The antibody Fv covered a surface of a DUF2249 domain-containing protein from Pseudomonadota where a loop bearing tryptophan and prolines runs into a glutamate-rich helix.

Target sequence: MTERIIDARWLAPPEPMELTLAALEVLEPGGRLRLLIHREPHMLFSILEEWGYAYLTHANDDGSYDILIWHQGHPAPGSDQTLP

Starting Fv: VH: QVQLVQSGAEVKKPGSSVKVSCKASGGTSSSLLFHWVRQAPGQGLEYLGYIIMNWNVKNYNEKFKGRVTITADKSTSTAYMELSSLRSEDTAVYYCARTVYDDSLKSSIYWGQGTMVTVSS VL: DVVMTQSPLSLPVTLGQPASISCRSSQSLLNSFGINFLYWFQQRPGQSPRRLIYKASNRDSGVPDRFSGSGSGTDFTLKISRVEAEDVGVYYCMQASEEINTFGQGTKLEIK

Structure prediction before any mutation:
């Protein structure tokens, strides 16, 4: 399992989306992408669902978001069920 | 060397549409983020919207009530801005701008030369 | 919408003297990571805009060090320590904290 982190909290929109999409194009099937961003990226979520990515979001106390993204159909991060 | 070349000046009647093109050349293809900005004579700058050409991801300034449409042709590295239902208040120079990143992800912004659109009856 | 308000709108300056331009936003441009999404642009007569300052205080490449930006939250300032003839033009602040950017009205700098 590999996890790539994109810290986009210092980037102005839509730069976080541009970088995220570029990283997803090269994401290996079992890999994970973690996005740190200062606002909730509603448009990105629609794209992820359309393109076959699963994601989990966590809203931090400071108003930023931590978003974990992986290929749909792979086990969710932190799942005890890695294989049937 | 990054260049943005826009289409030529246009004179339009109220109620018609205009489509301005912006062709990118030179530099790397590391970023295809295009911005559209306009400037009425003697007035300030006004942001219209953007497109991320690679994935056709776009957003618009709500002020234009769906009159603006931004598109792109990736094969020619050309972005387009179309403004419909033109009014005299739409008379302006229309600029495209492009964000380009270096190896350390520091951004640079490049501007087209501007396209004058005149709306008169 | 984030409203950006500049002052003054017209700024006549003697060559070699300092100049200062104020910009205020209707809401804070400071994010939780400590970044101010405030930018300064220069537009010389007959030319396209040029970015001078990004993220409130960082000079862009090729921008002379007589230009400096400062401020945080809702109040920002662009300073020119010694105005030169080539500095004639209109200066704009811009917020990029939202998907759709907004500009101030512009400050026209002229030599007396």

Every structure and change in binding described here was computed, not measured. Numbering is sequential along each chain, and residues without a VH or VL label belong to the target. Each variant was compared with the working design, the best so far.

The first variant combined VH Y50F, at a tyrosine resting on Pro14, with VL S97E, at a serine grazing Pro13, His38 and Arg39. The pair was predicted to be neutral and was not kept. Phenylalanine preserved the proline contact, while glutamate formed a backbone hydrogen bond and a salt bridge with Arg39, for no evident net gain.

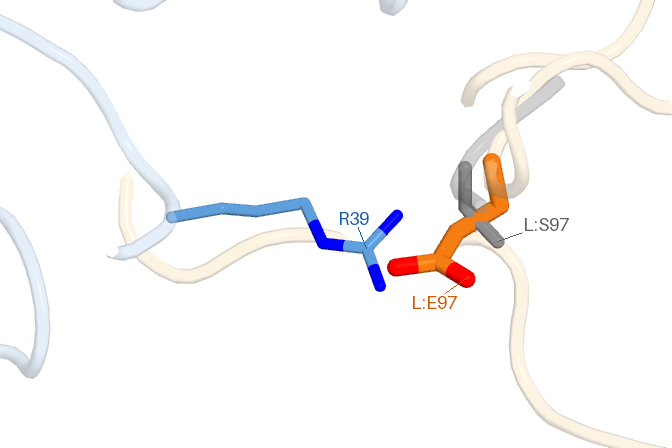
VL S97E is shown beside Arg39, with the old side chain gray, the new one orange and the target blue. Each close-up shows one of several predicted models, with close polar atoms joined by dashes; the discussion ignores those that don't recur across predictions.

VH S107T changed a CDR-H3 serine with no consistent target contact. The predicted effect was positive, and this became the working design. Threonine only brushed Glu15, and VH Asn59 left Met43, so the contacts did not explain the gain. The branched side chain may have steadied the loop.

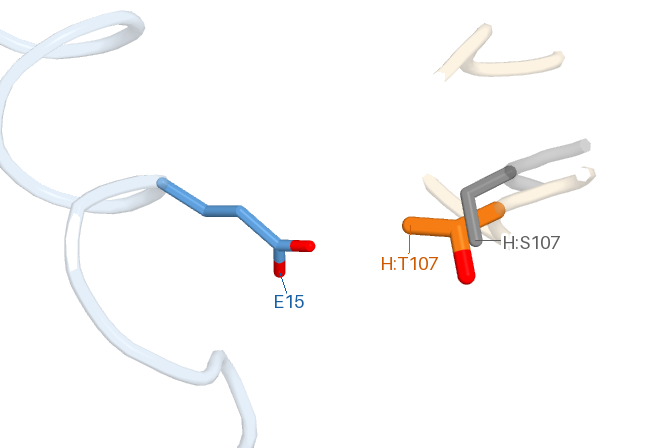
VH S107T is shown with Glu15.

VH Y101D replaced a tyrosine that lay against Glu15 and hydrogen-bonded to Glu18, while VL F37Y altered a ring touching Trp10, Leu11, Ala12 and His38. The variant was predicted to be severely damaging and was discarded. The new VL tyrosine bonded to the backbone of Arg9 and Leu11 but lost Trp10. The aspartate sat near Glu15, making repulsion between like charges a likely contributor.

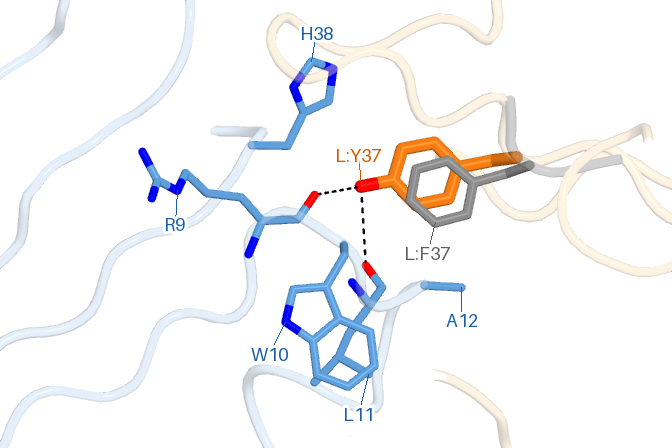
VL F37Y is shown among Arg9, Trp10, Leu11, Ala12 and His38.

In CDR-H2, VH Y50M changed the ring on Pro14, and VH W55Y changed a tryptophan spanning Glu18, Leu21, Ala22, Glu25 and Trp51. Predicted to be deleterious, the pair was dropped. Methionine still reached Pro14, and tyrosine retained a hydrogen bond to Glu25 but no longer packed against either glutamate. The smaller ring probably covered the helix less well.

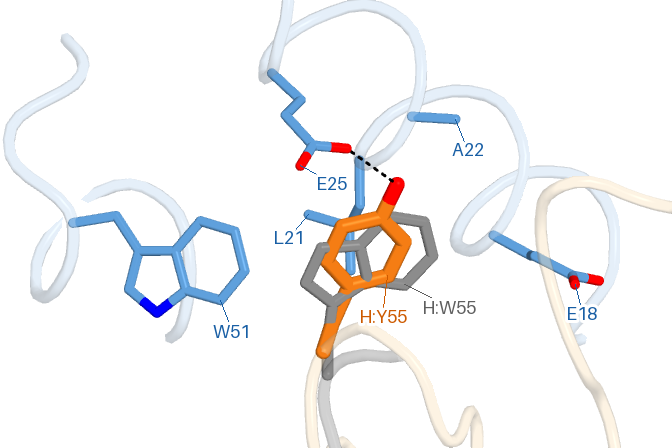
VH W55Y is shown with Glu18, Leu21, Ala22, Glu25 and Trp51.

VL F33G and VL I35V trimmed two CDR-L1 side chains lying on Trp10, the first of which also met Arg9. They were predicted to be tolerated but were not adopted. Glycine barely reached Trp10, whereas valine stayed against it, suggesting that the remaining residues covered the tryptophan adequately.

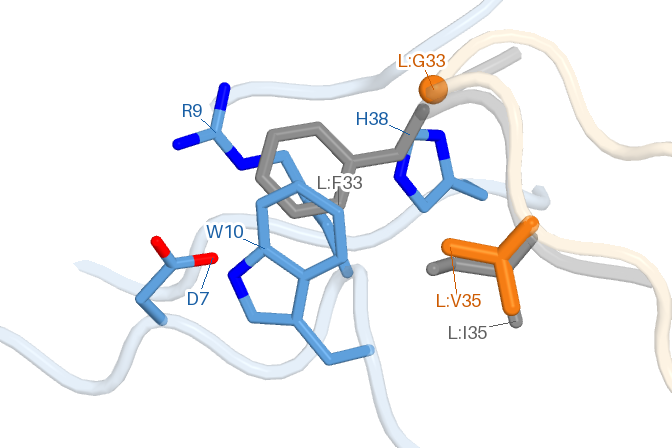
VL F33G and VL I35V are shown near Asp7, Arg9, Trp10 and His38.

VL S97N replaced the serine lightly touching Pro13 and Arg39. Predicted binding was essentially unchanged, and the working design stood. Asparagine hydrogen-bonded to Arg39 through the backbone, an interaction that need not depend on the side chain.

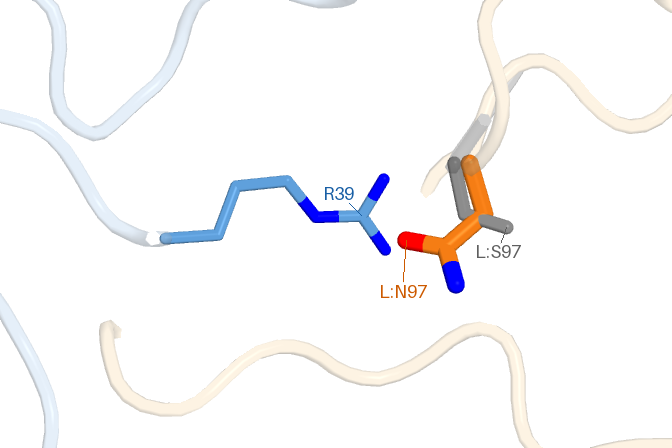
VL S97N is shown beside Arg39.

The same VL S97N was then paired with VH Y101T, at the tyrosine contacting Glu15 and Glu18. This combination was predicted to be beneficial, and both mutations entered the working design. Threonine skimmed Leu11, Glu15 and Leu19, and asparagine made only glancing contacts, but VH Ser31 and VH Leu33 now packed against Glu18, and VH Asn59 regained Met43. Since VL S97N alone had been neutral, the small, uncharged threonine was the likelier cause, perhaps letting its neighbours settle closer.

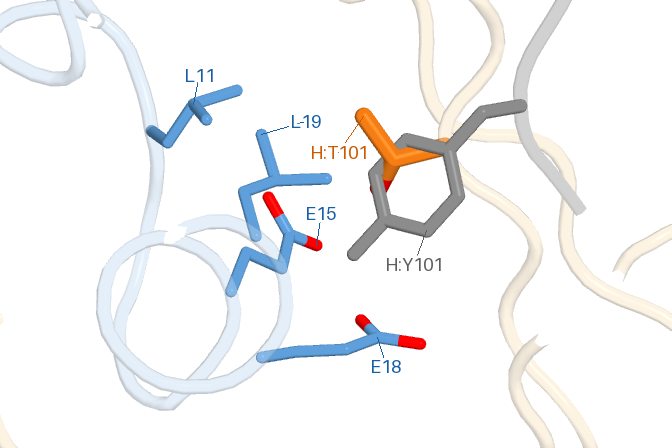
VH Y101T is shown with Leu11, Glu15, Glu18 and Leu19.

Next came VH S31R, at a serine hydrogen-bonded to Glu18, and VL F33I, at a ring touching Arg9, Trp10, Asp62 and Ser64. Together they were predicted to be advantageous and were carried forward. Arginine lay along Glu18 and Leu19, VH Thr101 closed onto Leu19, and isoleucine kept Arg9 and Trp10. A long, positive side chain plausibly suited the acidic helix, although neither mutation was tested alone.

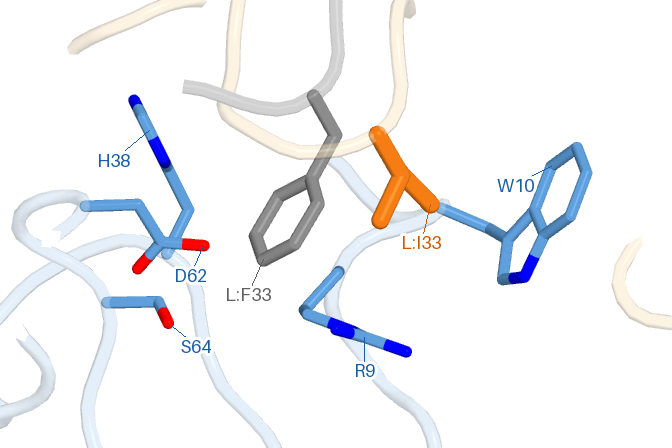
VL F33I is shown among Arg9, Trp10, His38, Asp62 and Ser64.

VH I52A shortened an isoleucine seated on Pro14 and Glu18, while VL I33Y enlarged the residue on Arg9 and Trp10. The predicted effect was strongly negative, and neither was retained. Tyrosine kept both partners, but alanine made no lasting contact, and VH Arg31 traded Leu19 for a salt bridge with Glu18. Lost hydrophobic packing at VH position 52 seemed the likelier cost, as an aromatic ring had already been accommodated at VL position 33.

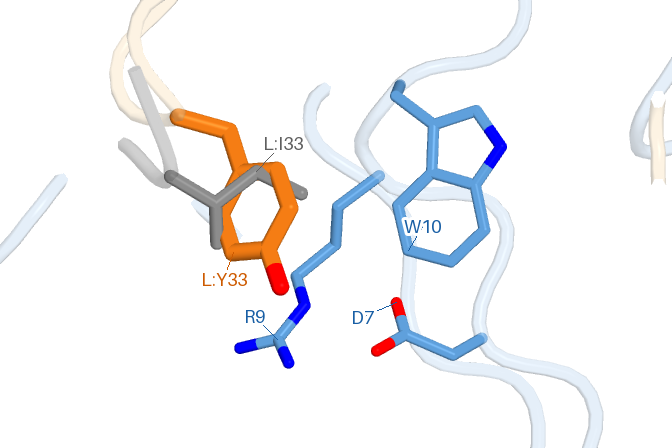
VL I33Y is shown with Asp7, Arg9 and Trp10.

VH L33N put an amide in place of a leucine touching Pro14 and Glu18. It was predicted to be neutral, so leucine stayed. Asparagine kept both contacts and, along with VH Thr99, hydrogen-bonded to Glu15, while VH Thr107 lost the bond it had by then formed there. These gains and losses may have cancelled.

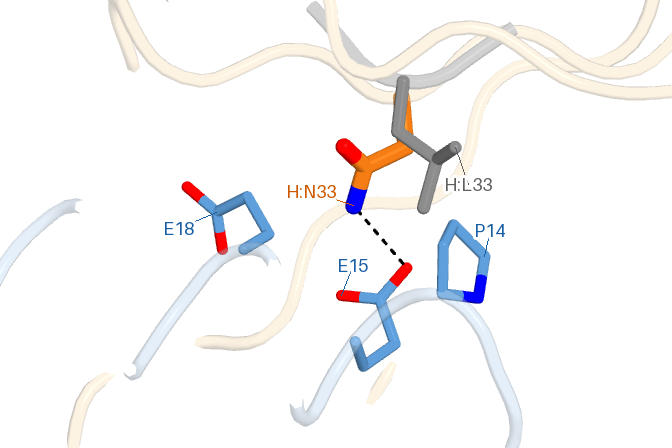
VH L33N is shown with Pro14, Glu15 and Glu18.

VH I52K and VH T101R introduced positive charges, the first at the isoleucine on Pro14 and Glu18, the second at the threonine on Leu19. The variant was predicted to be highly deleterious and was rejected. No reliable binding pose emerged, so its contacts could not be read. Both sites may have been too confined for long, charged side chains, despite the nearby glutamates.

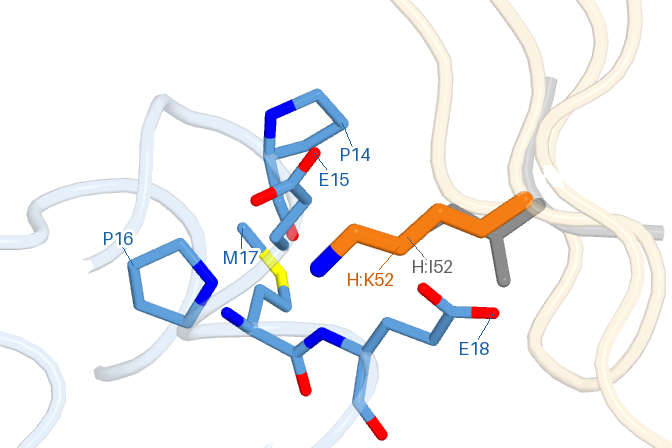
VH I52K is overlaid on the working design's pose, beside Pro14, Glu15, Pro16, Met17 and Glu18.

VH R31S removed the arginine along Glu18 and Leu19, and VH L105G removed a leucine against Trp10 and Leu11. The pair was predicted to be damaging and was set aside. Serine hydrogen-bonded to Glu18, glycine scarcely met Trp10, and VH Thr101 lost Leu19. Reduced packing on the helix, the loop or both could account for the result.

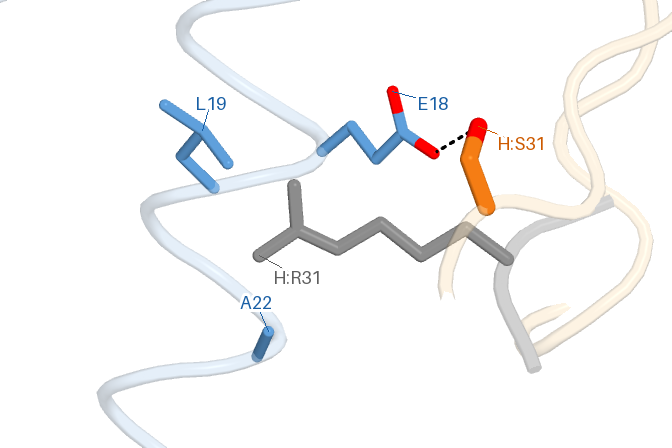
VH R31S is shown with Glu18, Leu19 and Ala22.

VH T101Y and VL N97S restored two starting residues, replacing the threonine on Leu19 and the asparagine bonded to Arg39. The predicted effect was negative, leaving the working design in place. Serine kept the backbone bond, but tyrosine lay on Leu11, and three VH contacts disappeared: VH Arg31 with Leu19, VH Leu105 with Leu11, and the hydrogen bond from VH Thr107 to Glu15. The bulky ring probably displaced its neighbours.

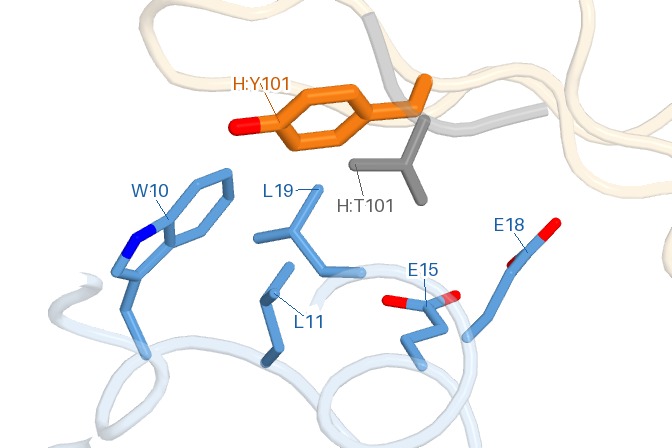
VH T101Y is shown among Trp10, Leu11, Glu15, Glu18 and Leu19.

VH S30N altered a CDR-H1 serine that made no stable contact. The mutation was predicted to be neutral and was not kept. Asparagine also stayed clear of the target, presumably leaving the interface undisturbed.

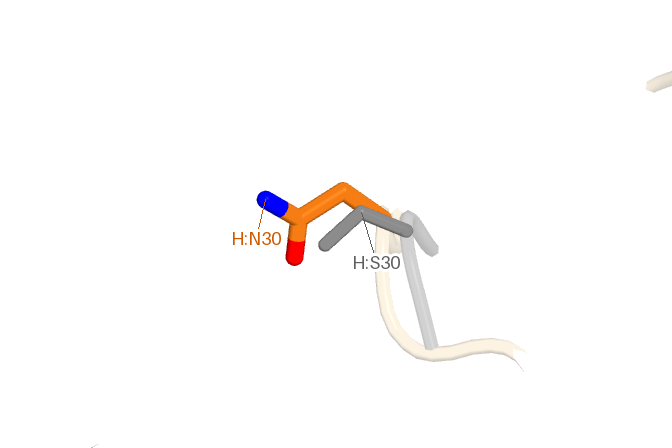
VH S30N is shown with no target residue near enough to draw.

VL N97A removed the amide from the residue whose backbone bonded to Arg39. Alanine was predicted to be tolerated, though not adopted. It only grazed Pro13, His38 and Arg39, suggesting that the lost bond contributed little.

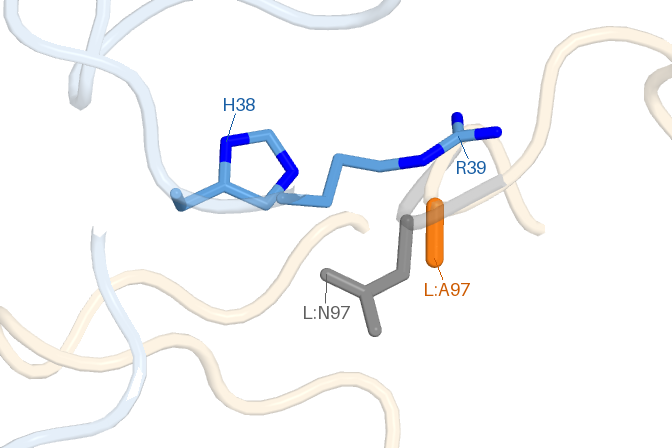
VL N97A is shown beside His38 and Arg39.

In CDR-L3, VL A96S changed an alanine just reaching Ala12 and Pro13, and VL E99D shortened a glutamate resting on Pro13. The predicted effect was negligible, and neither was taken up. Serine kept the same faint contacts, aspartate brushed Pro13, Pro14 and Met43, and VH Arg31 slipped off Leu19. This loop appeared to form a permissive edge of the interface.

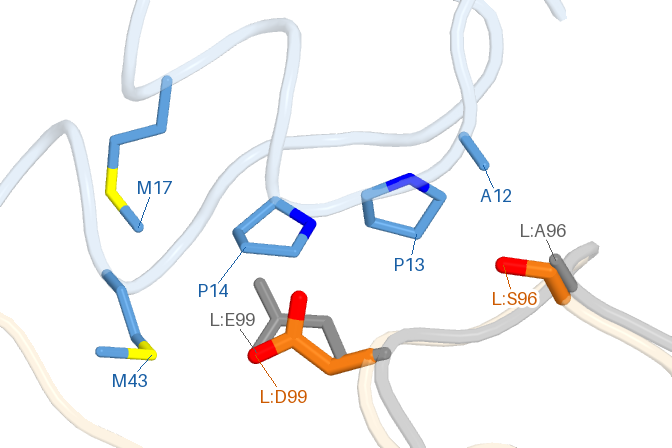
VL A96S and VL E99D are shown with Ala12, Pro13, Pro14, Met17 and Met43.

The best design overall carried VH S31R, Y101T and S107T with VL F33I and S97N, and was predicted to bind far better than the starting Fv.

Final Fv: VH: QVQLVQSGAEVKKPGSSVKVSCKASGGTSSRLLFHWVRQAPGQGLEYLGYIIMNWNVKNYNEKFKGRVTITADKSTSTAYMELSSLRSEDTAVYYCARTVTDDSLKTSIYWGQGTMVTVSS VL: DVVMTQSPLSLPVTLGQPASISCRSSQSLLNSIGINFLYWFQQRPGQSPRRLIYKASNRDSGVPDRFSGSGSGTDFTLKISRVEAEDVGVYYCMQANEEINTFGQGTKLEIK

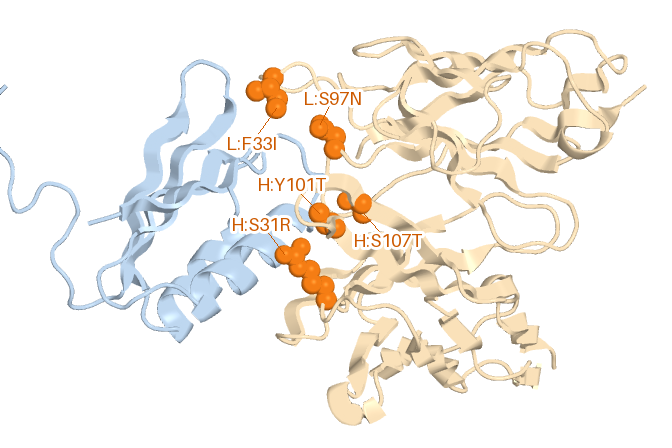
The final complex is shown with the target pale blue, the Fv pale orange and the side chains that differ from the start as orange spheres.

Against this target, the predictions favored close packing along the acidic helix and the preceding loop. The likely anchors were a branched hydrophobic residue at VH 52, over Pro14 and Glu18, and a broad aromatic ring at VH 55, reaching Glu25 and Trp51. Around them, the preferred designs had a small, uncharged threonine at VH 101 and arginine at VH 31, both on Leu19, threonine at VH 107 beside Glu15, and leucine at VH 105 on Trp10 and Leu11. Of these, only VH 107 was tested alone. Nonpolar residues at VL 33, 35 and 37 covered Trp10, with latitude in size at the first two, while VH 30, VH 33 and VL 96, 97 and 99 accepted the substitutions tried.

The paired variants argued against shrinking VH 52, 55 or 105, placing lysine at VH 52, or putting bulk or charge at VH 101. An extra hydrogen bond or salt bridge was not enough to improve predicted binding; a side chain that fitted the available space appeared to matter more.